Researcher: The target is competence protein ComFB from Gammaproteobacteria: MVLRDTFMFEYEPTFSTDDLLNVSEVIVLSEIERLRQENHPDLPQTDIGLQDVAAIALNNMPPKYICSPIDKASPGEELRKEMDDLRRYARRQILKAIKRVKAHPHD

The starting antibody Fv, numbered sequentially along each chain, is: VH: QVQLQQPGAELVKPGASVKLSCKASGYSFLYFDMHWVKQRPGRGLEWIGRIEPYQDDTKYNEKFKSKATLTVDKPSSTAYMQLSSLTSEDSAVYYCARDIDGLLPELDYWGQGTTVTVSS VL: QAVVTQESALTTSPGETVTLTCRSSTGAVTTSNGANWVQEKPDHLFTGLIGGTSNRFPGVPARFSGSLIGNKAALTITGAQTEDEAIYFCALGFDEVAVFGGGTKLTVL

Predicted starting complex, target first:
Amino acid sequence: MVLRDTFMFEYEPTFSTDDLLNVSEVIVLSEIERLRQENHPDLPQTDIGLQDVAAIALNNMPPKYICSPIDKASPGEELRKEMDDLRRYARRQILKAIKRVKAHPHD
Amino acid sequence: QVQLQQPGAELVKPGASVKLSCKASGYSFLYFDMHWVKQRPGRGLEWIGRIEPYQDDTKYNEKFKSKATLTVDKPSSTAYMQLSSLTSEDSAVYYCARDIDGLLPELDYWGQGTTVTVSS
Amino acid sequence: QAVVTQESALTTSPGETVTLTCRSSTGAVTTSNGANWVQEKPDHLFTGLIGGTSNRFPGVPARFSGSLIGNKAALTITGAQTEDEAIYFCALGFDEVAVFGGGTKLTVL
């Protein structure tokens, strides 16, 4: 019972956050989905397991926030190059997270 | 253009320490591991260890665990290796090399190496 | 502790195909070892050629290819050129630890 009440925050934003995007989060979730579709043998099959992999990987990612609709739709060469580097780094973090979850399964 | 810039030479006395630098440019320094490699004449290459710059996560060859310390300076995109308690066995050329994968060593760009000479 | 073994020296001629090999003391080399091939030219000039067993790094000439042959990693130079005279090292990964072979001195005559 006590644990169910833990995330009541005093202030909730009333301004729009629709264009505020953490590229690292999008990349990690997209790469996990790609591994699911490729039937990676060690990837968890349950939502709980997938969420554990995602959380471990995301907590090890550098944040990369963008808030420009133009950059979101048509990233320039420098941003595109950094996104490619982040994708490579994310794959590493996801594979490490898979190993950790496999060693300490909740399922 | 990816470049790893190392000083050419270091002359040091036995028992001292030396801190070797590797200044990276032309890529996203924080997202690629940096490896350090030792070369002595006739003995090939020895892997010393690697550092992941974003989290300062390190892995060392057991042989070098008490000899080498790997660090980074994120603002200057510079990796460092400190060698302690130097002996003649530490006289070698030391390279930094970028790892494109991060889980398996896949070294694509190398520095020109720093020649360390330990002499009295 | 793994030992990685390479031929100490090989000689070839311009236009010939030559294959260098890389063997592990722990067993067959697989893609899990992620063979990495590196070229050393005079004045300590090191250049990566191949990573992940078979993936040519950008800018590496197409005559260089990586593969698994038998229980070994292999670097094949198809149509060797005189500038390919160099020392070639392989590195194999073992649980995030890298081990280098002794290097193969390739002579092109």
């Amino acid at each position: 019972m006590v644990l169910r009440d833990t995330f009541m925050f005093e202030y909730e934003p009333t301004f729009s956050t629709d264009d505020l995007l953490n590229v690292s989060e999008v990349i990690v979730l997209s790469e996990i989905e790609r591994l699911r579709q490729e039937n990676h043998p060690d990837l968890p099959q349950t939502d709980i397991g997938l969420q554990d992999v995602a959380a471990i990987a995301l907590n090890n990612m550098p944040p990369k926030y963008i808030c420009s609709p133009i950059d979101k739709a048509s990233p320039g060469e420098e941003l595109r190059k950094e996104m490619d580097d982040l994708r490579r780094y994310a794959r590493r973090q996801i594979l490490k997270a898979i190993k950790r979850v496999k060693a300490h399964p909740h399922d | 253009q990816v470049q790893l810039q190392q000083p050419g030479a270091e002359l040091v006395k036995p028992g001292a320490s030396v801190k070797l630098s590797c200044k990276a440019s032309g890529y996203s320094f924080l997202y690629f591991d940096m490896h350090w490699v030792k070369q002595r004449p006739g003995r090939g290459l020895e892997w010393i260890g690697r550092i992941e710059p974003y989290q300062d996560d390190t892995k060392y060859n057991e042989k070098f665990k008490s000899k080498a310390t790997l660090t980074v300076d994120k603002p200057s995109s510079t990796a460092y290796m400190q060698l302690s308690s130097l002996t003649s066995e530490d006289s070698a050329v030391y390279y930094c090399a970028r790892d494109i994968d991060g889980l398996l060593p896949e070294l694509d760009y190398w520095g020109q190496g720093t020649t360390v000479t330990v002499s009295s | 502790q793994a030992v990685v073994t390479q031929e100490s020296a090989l000689t070839t001629s311009p236009g010939e195909t030559v294959t260098l090999t890389c063997r592990s003391s722990t067993g067959a080399v697989t893609t899990s070892n992620g063979a990495n091939w590196v070229q050393e030219k005079p004045d300590h000039l090191f250049t990566g050629l191949i990573g992940g067993t078979s993936n040519r790094f950008p800018g590496v000439p197409a005559r260089f290819s990586g593969s698994l042959i038998g229980n070994k990693a292999a670097l094949t130079i198809t149509g060797a050129q005189t500038e390919d005279e160099a020392i070639y090292f392989c590195a194999l990964g073992f649980d995030e630890v890298a081990v280098f072979g002794g290097g193969t001195k390739l002579t092109v005559l």

Modeller: All structures and outcomes here are predicted by a model, and none is measured.

Researcher: What do heavy I100→L and light E96→M do together?

Modeller: They are predicted to be neutral, so the starting design remains the parent. In heavy CDR-H3, the backbone hydrogen bond from I100 to target R88 gives way to leucine packing against that arginine. Light position 96, previously without lasting contact, just grazes target R92.

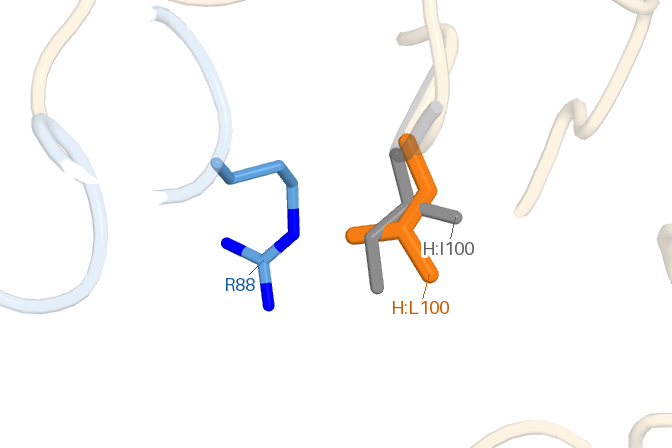
Heavy I100→L beside target R88, with the old side chain gray, the new one orange and target residues blue. In every panel, a dashed line is a polar contact in that particular model; the text counts only contacts that most of the models share.

Researcher: And heavy Y54→R with heavy G102→E?

Modeller: Predicted binding is weaker, and the mutant cannot be placed reliably. In the parent, heavy Y54 in CDR-H2 rests against target M61, P62 and Y89, while the backbone of heavy G102 hydrogen-bonds to target R92. Charge may suit that largely nonpolar patch poorly, or glycine's position may lack room.

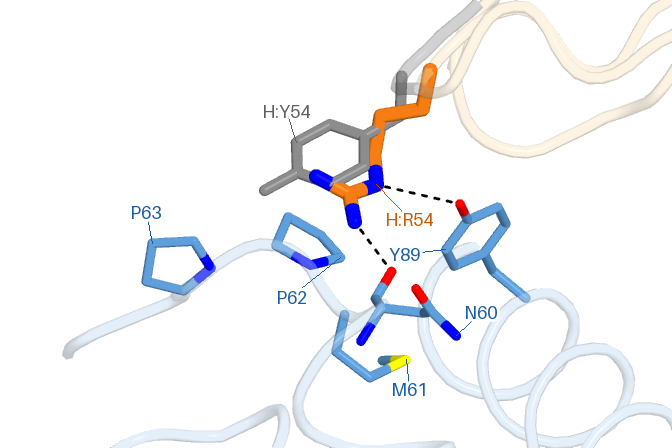
Heavy Y54→R near target M61, P62 and Y89.

Researcher: What about heavy S28→T with heavy Y54→L?

Modeller: This pair is predicted to improve binding and becomes the parent. In CDR-H1, threonine keeps serine's hydrogen bond and packing with target D85 and adds a backbone hydrogen bond. Leucine gives up target M61 but still covers P62 and Y89. Heavy E52 gains a salt bridge to target R92, while heavy Q55 stops packing against target N60 and heavy I100 loses its bond to R88. Either substitution could be responsible for the gain.

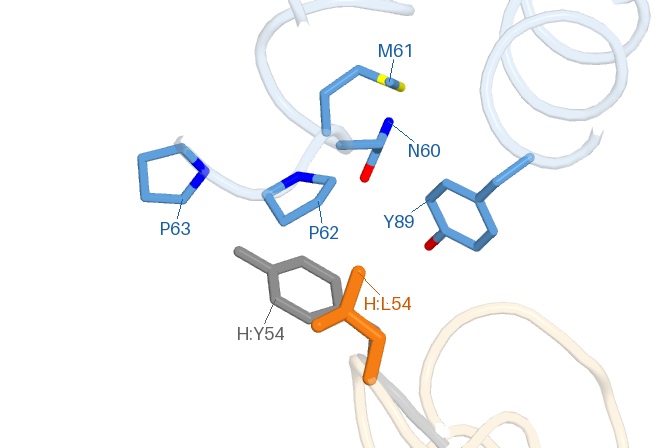
Heavy Y54→L near target M61, P62 and Y89.

Researcher: How does heavy Y31→S fare?

Modeller: It is predicted to be severely damaging, leaving no dependable model of the complex. The parent's tyrosine, in CDR-H1, lies against target P62, D85, L86 and Y89 and hydrogen-bonds to E82. Serine keeps a hydroxyl but is probably too short to fill that space or reach the glutamate.

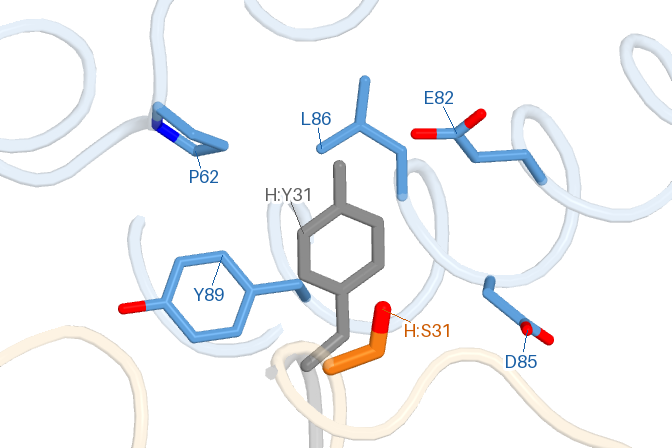
Heavy Y31→S laid onto the parent's pose, with target P62, E82, D85, L86 and Y89.

Researcher: And heavy Y31→R with heavy L103→F?

Modeller: Predicted binding is far weaker, and the new contacts are uncertain. Besides removing the tyrosine, this replaces a CDR-H3 leucine that nestles against target R92, L95 and K96. A rigid ring might fit there less well, but the two effects cannot be separated.

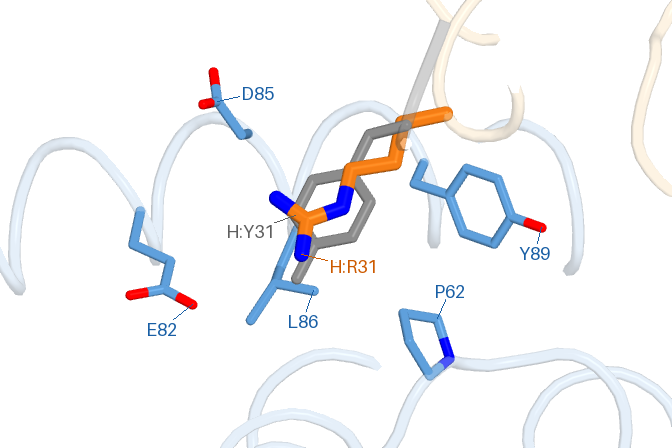
Heavy Y31→R among target P62, E82, D85, L86 and Y89.

Researcher: What happens with heavy F32→W and heavy G102→H?

Modeller: They are predicted to impair binding greatly, with no trustworthy arrangement on the target. In the parent, heavy F32 sits against target D85 and R88, and heavy G102 offers its backbone to R92. Both substitutions add bulk beside the target helix, so crowding is plausible.

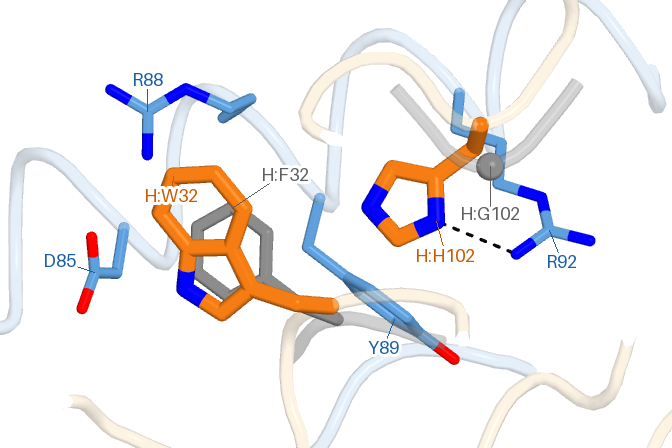
Heavy F32→W and G102→H near target D85, R88, Y89 and R92.

Researcher: How about heavy E52→D with heavy L54→H?

Modeller: The pair is predicted to be tolerated, without displacing the parent. The shorter aspartate keeps glutamate's hydrogen bond and packing with target Y89 but loses R92. Histidine leaves Y89, lies against target M61 and P62, and hydrogen-bonds to the backbone of N60 and M61. Heavy T28 also lets go of target D85, while heavy Y31 and Q55 gain packing with target E82 and N60 respectively. Gains and losses seem to cancel.

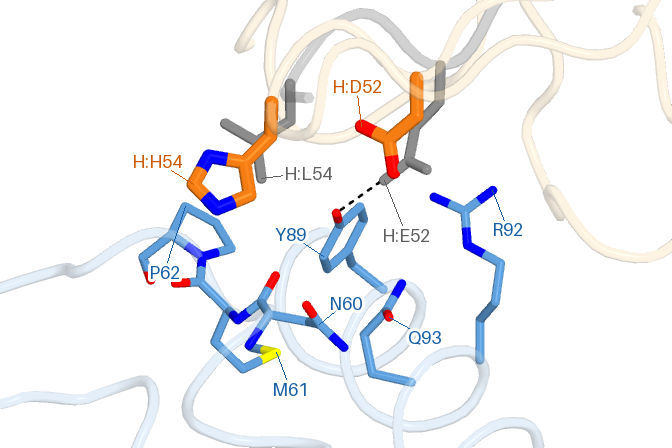
Heavy E52→D and L54→H near target N60, M61, P62, Y89 and R92.

Researcher: And heavy Y31→R alone?

Modeller: It is predicted to diminish binding sharply, again without a reliable placement. Arginine could in principle pair with target E82 or D85, but it probably cannot replace the ring's fit against P62, L86 and Y89. This substitution could therefore explain the earlier double mutant's loss without heavy L103→F.

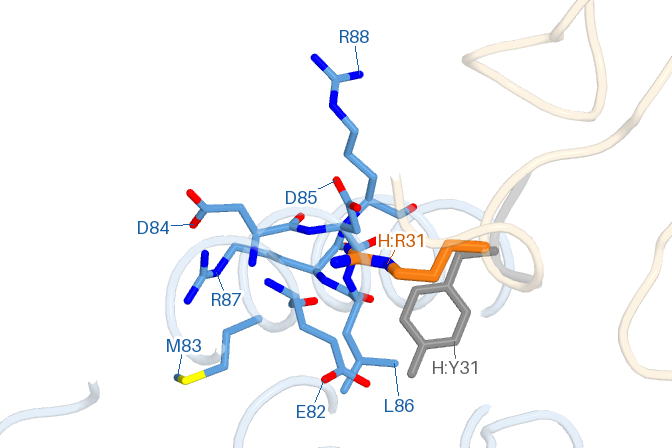
Heavy Y31→R laid onto the parent's pose, near target E82, D85 and L86.

Researcher: What about heavy Y31→F with heavy L54→F?

Modeller: These are predicted to be deleterious, and the binding geometry is unresolved. Phenylalanine at heavy 31 keeps the ring but lacks the hydroxyl to bond with target E82. At heavy 54, it is bulkier than the leucine against target P62 and Y89. Either could matter.

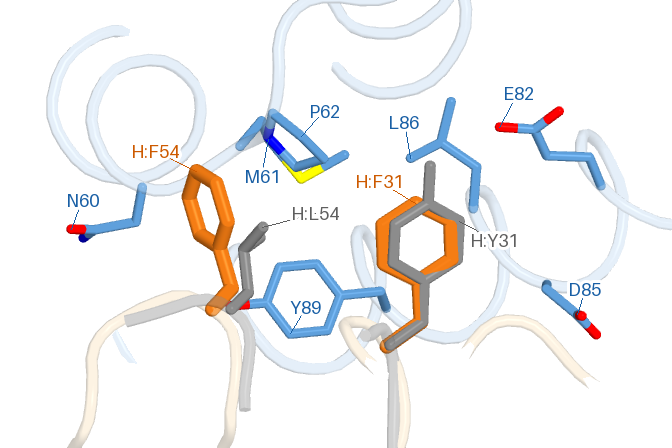
Heavy Y31→F and L54→F near target P62, E82, L86 and Y89.

Researcher: And heavy L30→R with light G93→S?

Modeller: They are predicted to boost binding, and both enter the parent. Heavy L30 in CDR-H1 has no lasting contact, whereas arginine forms a salt bridge with target E82, despite approaching the positive K64. Light 93 has no stable contact before or after. Heavy Y31 and E52 lose packing with target Y89, and heavy Q55 loses its hydrogen bond to the N60 backbone. The salt bridge is the likeliest explanation, though it is not isolated.

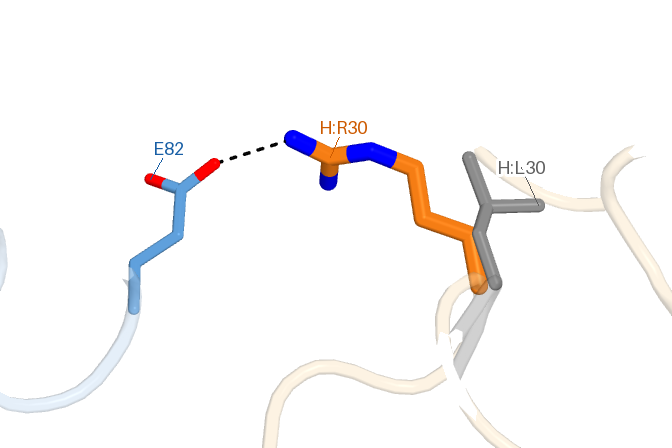
Heavy L30→R beside target E82.

Researcher: What comes of heavy L54→Y with light S32→G?

Modeller: Predicted binding is much weaker, which the contacts do not explain. Tyrosine keeps target P62 and Y89 and regains M61, while neither residue at light 32 engages the target. Other contacts even appear, including a hydrogen bond from the heavy G26 backbone to target K81. Glycine might loosen CDR-L1, or tyrosine might fit less comfortably than leucine.

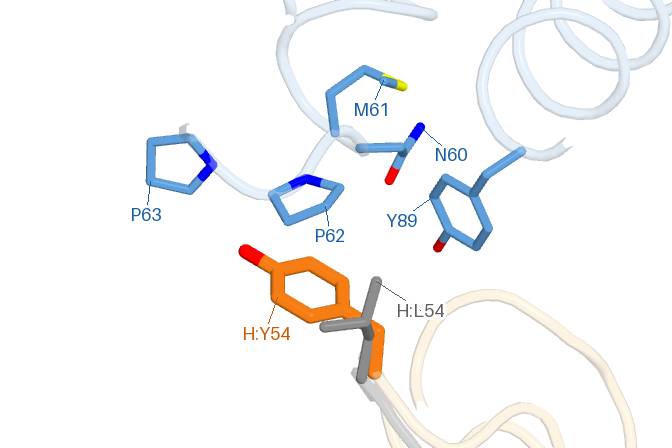
Heavy L54→Y near target M61, P62 and Y89.

Researcher: And heavy I100→T with heavy D101→K?

Modeller: This mutant is predicted to be highly damaging, and its position on the target is unclear. The parent's isoleucine leans on target R88, and its aspartate brushes R92. Threonine offers less nonpolar surface, and lysine may be repelled by those arginines.

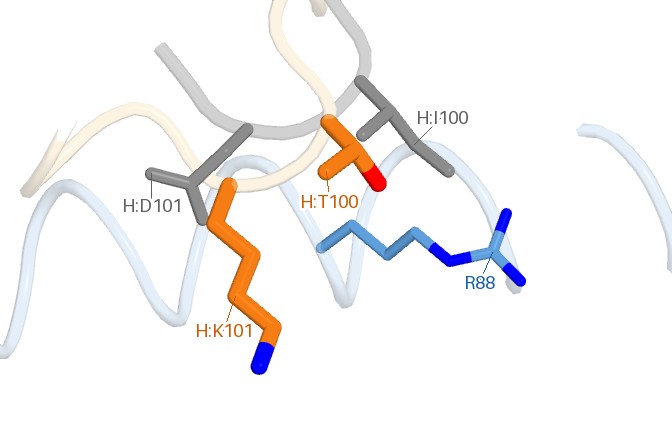
Heavy I100→T and D101→K near target R88.

Researcher: How do heavy R30→L and heavy F32→D compare with the parent?

Modeller: They are predicted to diminish binding markedly. Leucine gives up the salt bridge to target E82. Aspartate forms one with target R88 but loses phenylalanine's packing against D85 and R88. The Y89 and N60 contacts lost when heavy R30 arrived return, yet these gains apparently fall short.

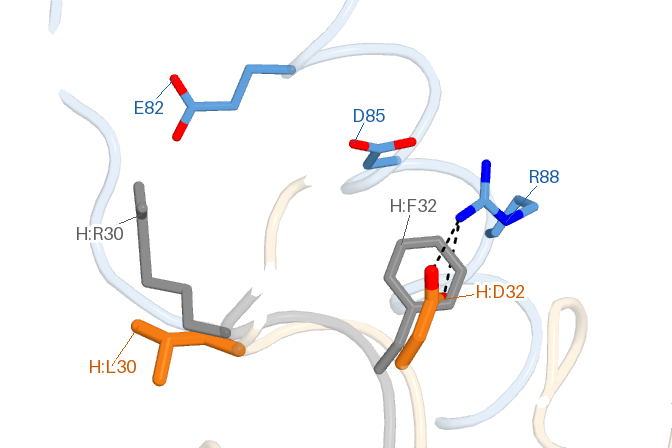
Heavy R30→L and F32→D near target E82, D85 and R88.

Researcher: What does heavy Q55→K do?

Modeller: It is predicted to be beneficial and joins the parent. This CDR-H2 glutamine only skims target N60 and Y89, whereas lysine hydrogen-bonds to both. Its reach and donor group seem to outweigh the nearby positive charge of target K96 and the loss of packing between heavy Y31 and target P62.

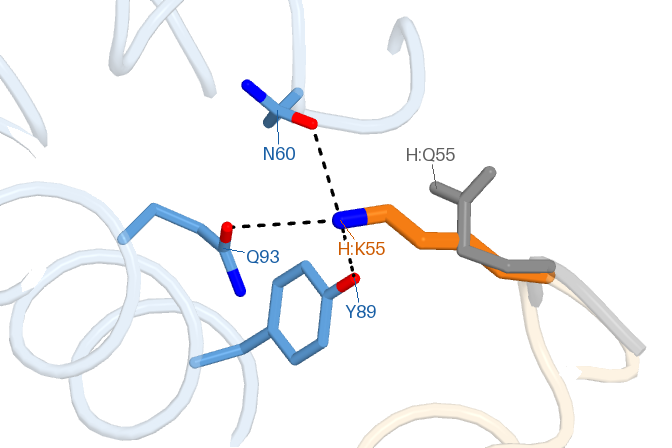
Heavy Q55→K near target N60, Y89 and Q93.

Researcher: And heavy P105→L?

Modeller: Predicted binding is essentially unchanged, so the parent stands. Neither residue at this CDR-H3 position makes lasting contact with the target, although heavy Y31 regains target P62.

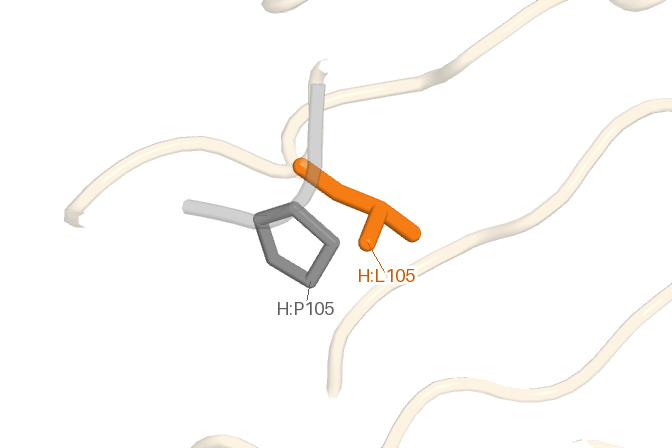
Heavy P105→L, with no target residue close enough to be drawn.

Researcher: Which design is best overall?

Modeller: The one carrying heavy S28→T, L30→R, Y54→L and Q55→K with light G93→S. Its predicted binding is far stronger than the starting design's, and its interface is modelled with confidence: VH: QVQLQQPGAELVKPGASVKLSCKASGYTFRYFDMHWVKQRPGRGLEWIGRIEPLKDDTKYNEKFKSKATLTVDKPSSTAYMQLSSLTSEDSAVYYCARDIDGLLPELDYWGQGTTVTVSS VL: QAVVTQESALTTSPGETVTLTCRSSTGAVTTSNGANWVQEKPDHLFTGLIGGTSNRFPGVPARFSGSLIGNKAALTITGAQTEDEAIYFCALSFDEVAVFGGGTKLTVL

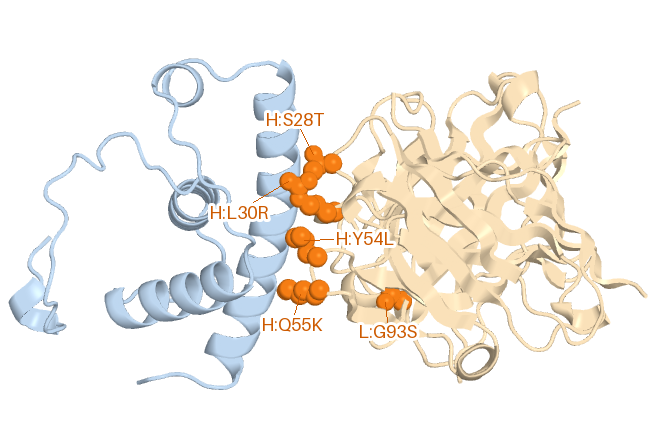
The final complex, target pale blue and binder pale orange, with side chains that differ from the start as orange spheres.

Researcher: What does this target want from a binder?

Modeller: The predictions favor heavy-chain loops that complement the helix spanning target E82 to K96 and the neighboring N60 and P62. The clearest single-substitution evidence supports tyrosine at heavy 31, combining ring packing with a hydrogen bond to E82, and lysine at heavy 55, bonding to N60 and Y89.

The favored design also meets target E82 with heavy R30, D85 with the small hydroxyl-bearing heavy T28, and R92 with the acidic heavy D33 and E52 and the backbone of heavy G102. Nonpolar heavy residues supply the packing: F32 and I100 at target R88, L54 at P62 and Y89, and L103 at R92, L95 and K96.

The predictions argue against serine or arginine at heavy 31. Less certainly, since the substitutions come in pairs, they discourage replacing heavy F32, enlarging heavy G102, putting arginine, phenylalanine or tyrosine at heavy 54, and placing lysine at heavy 101 near the target's arginines.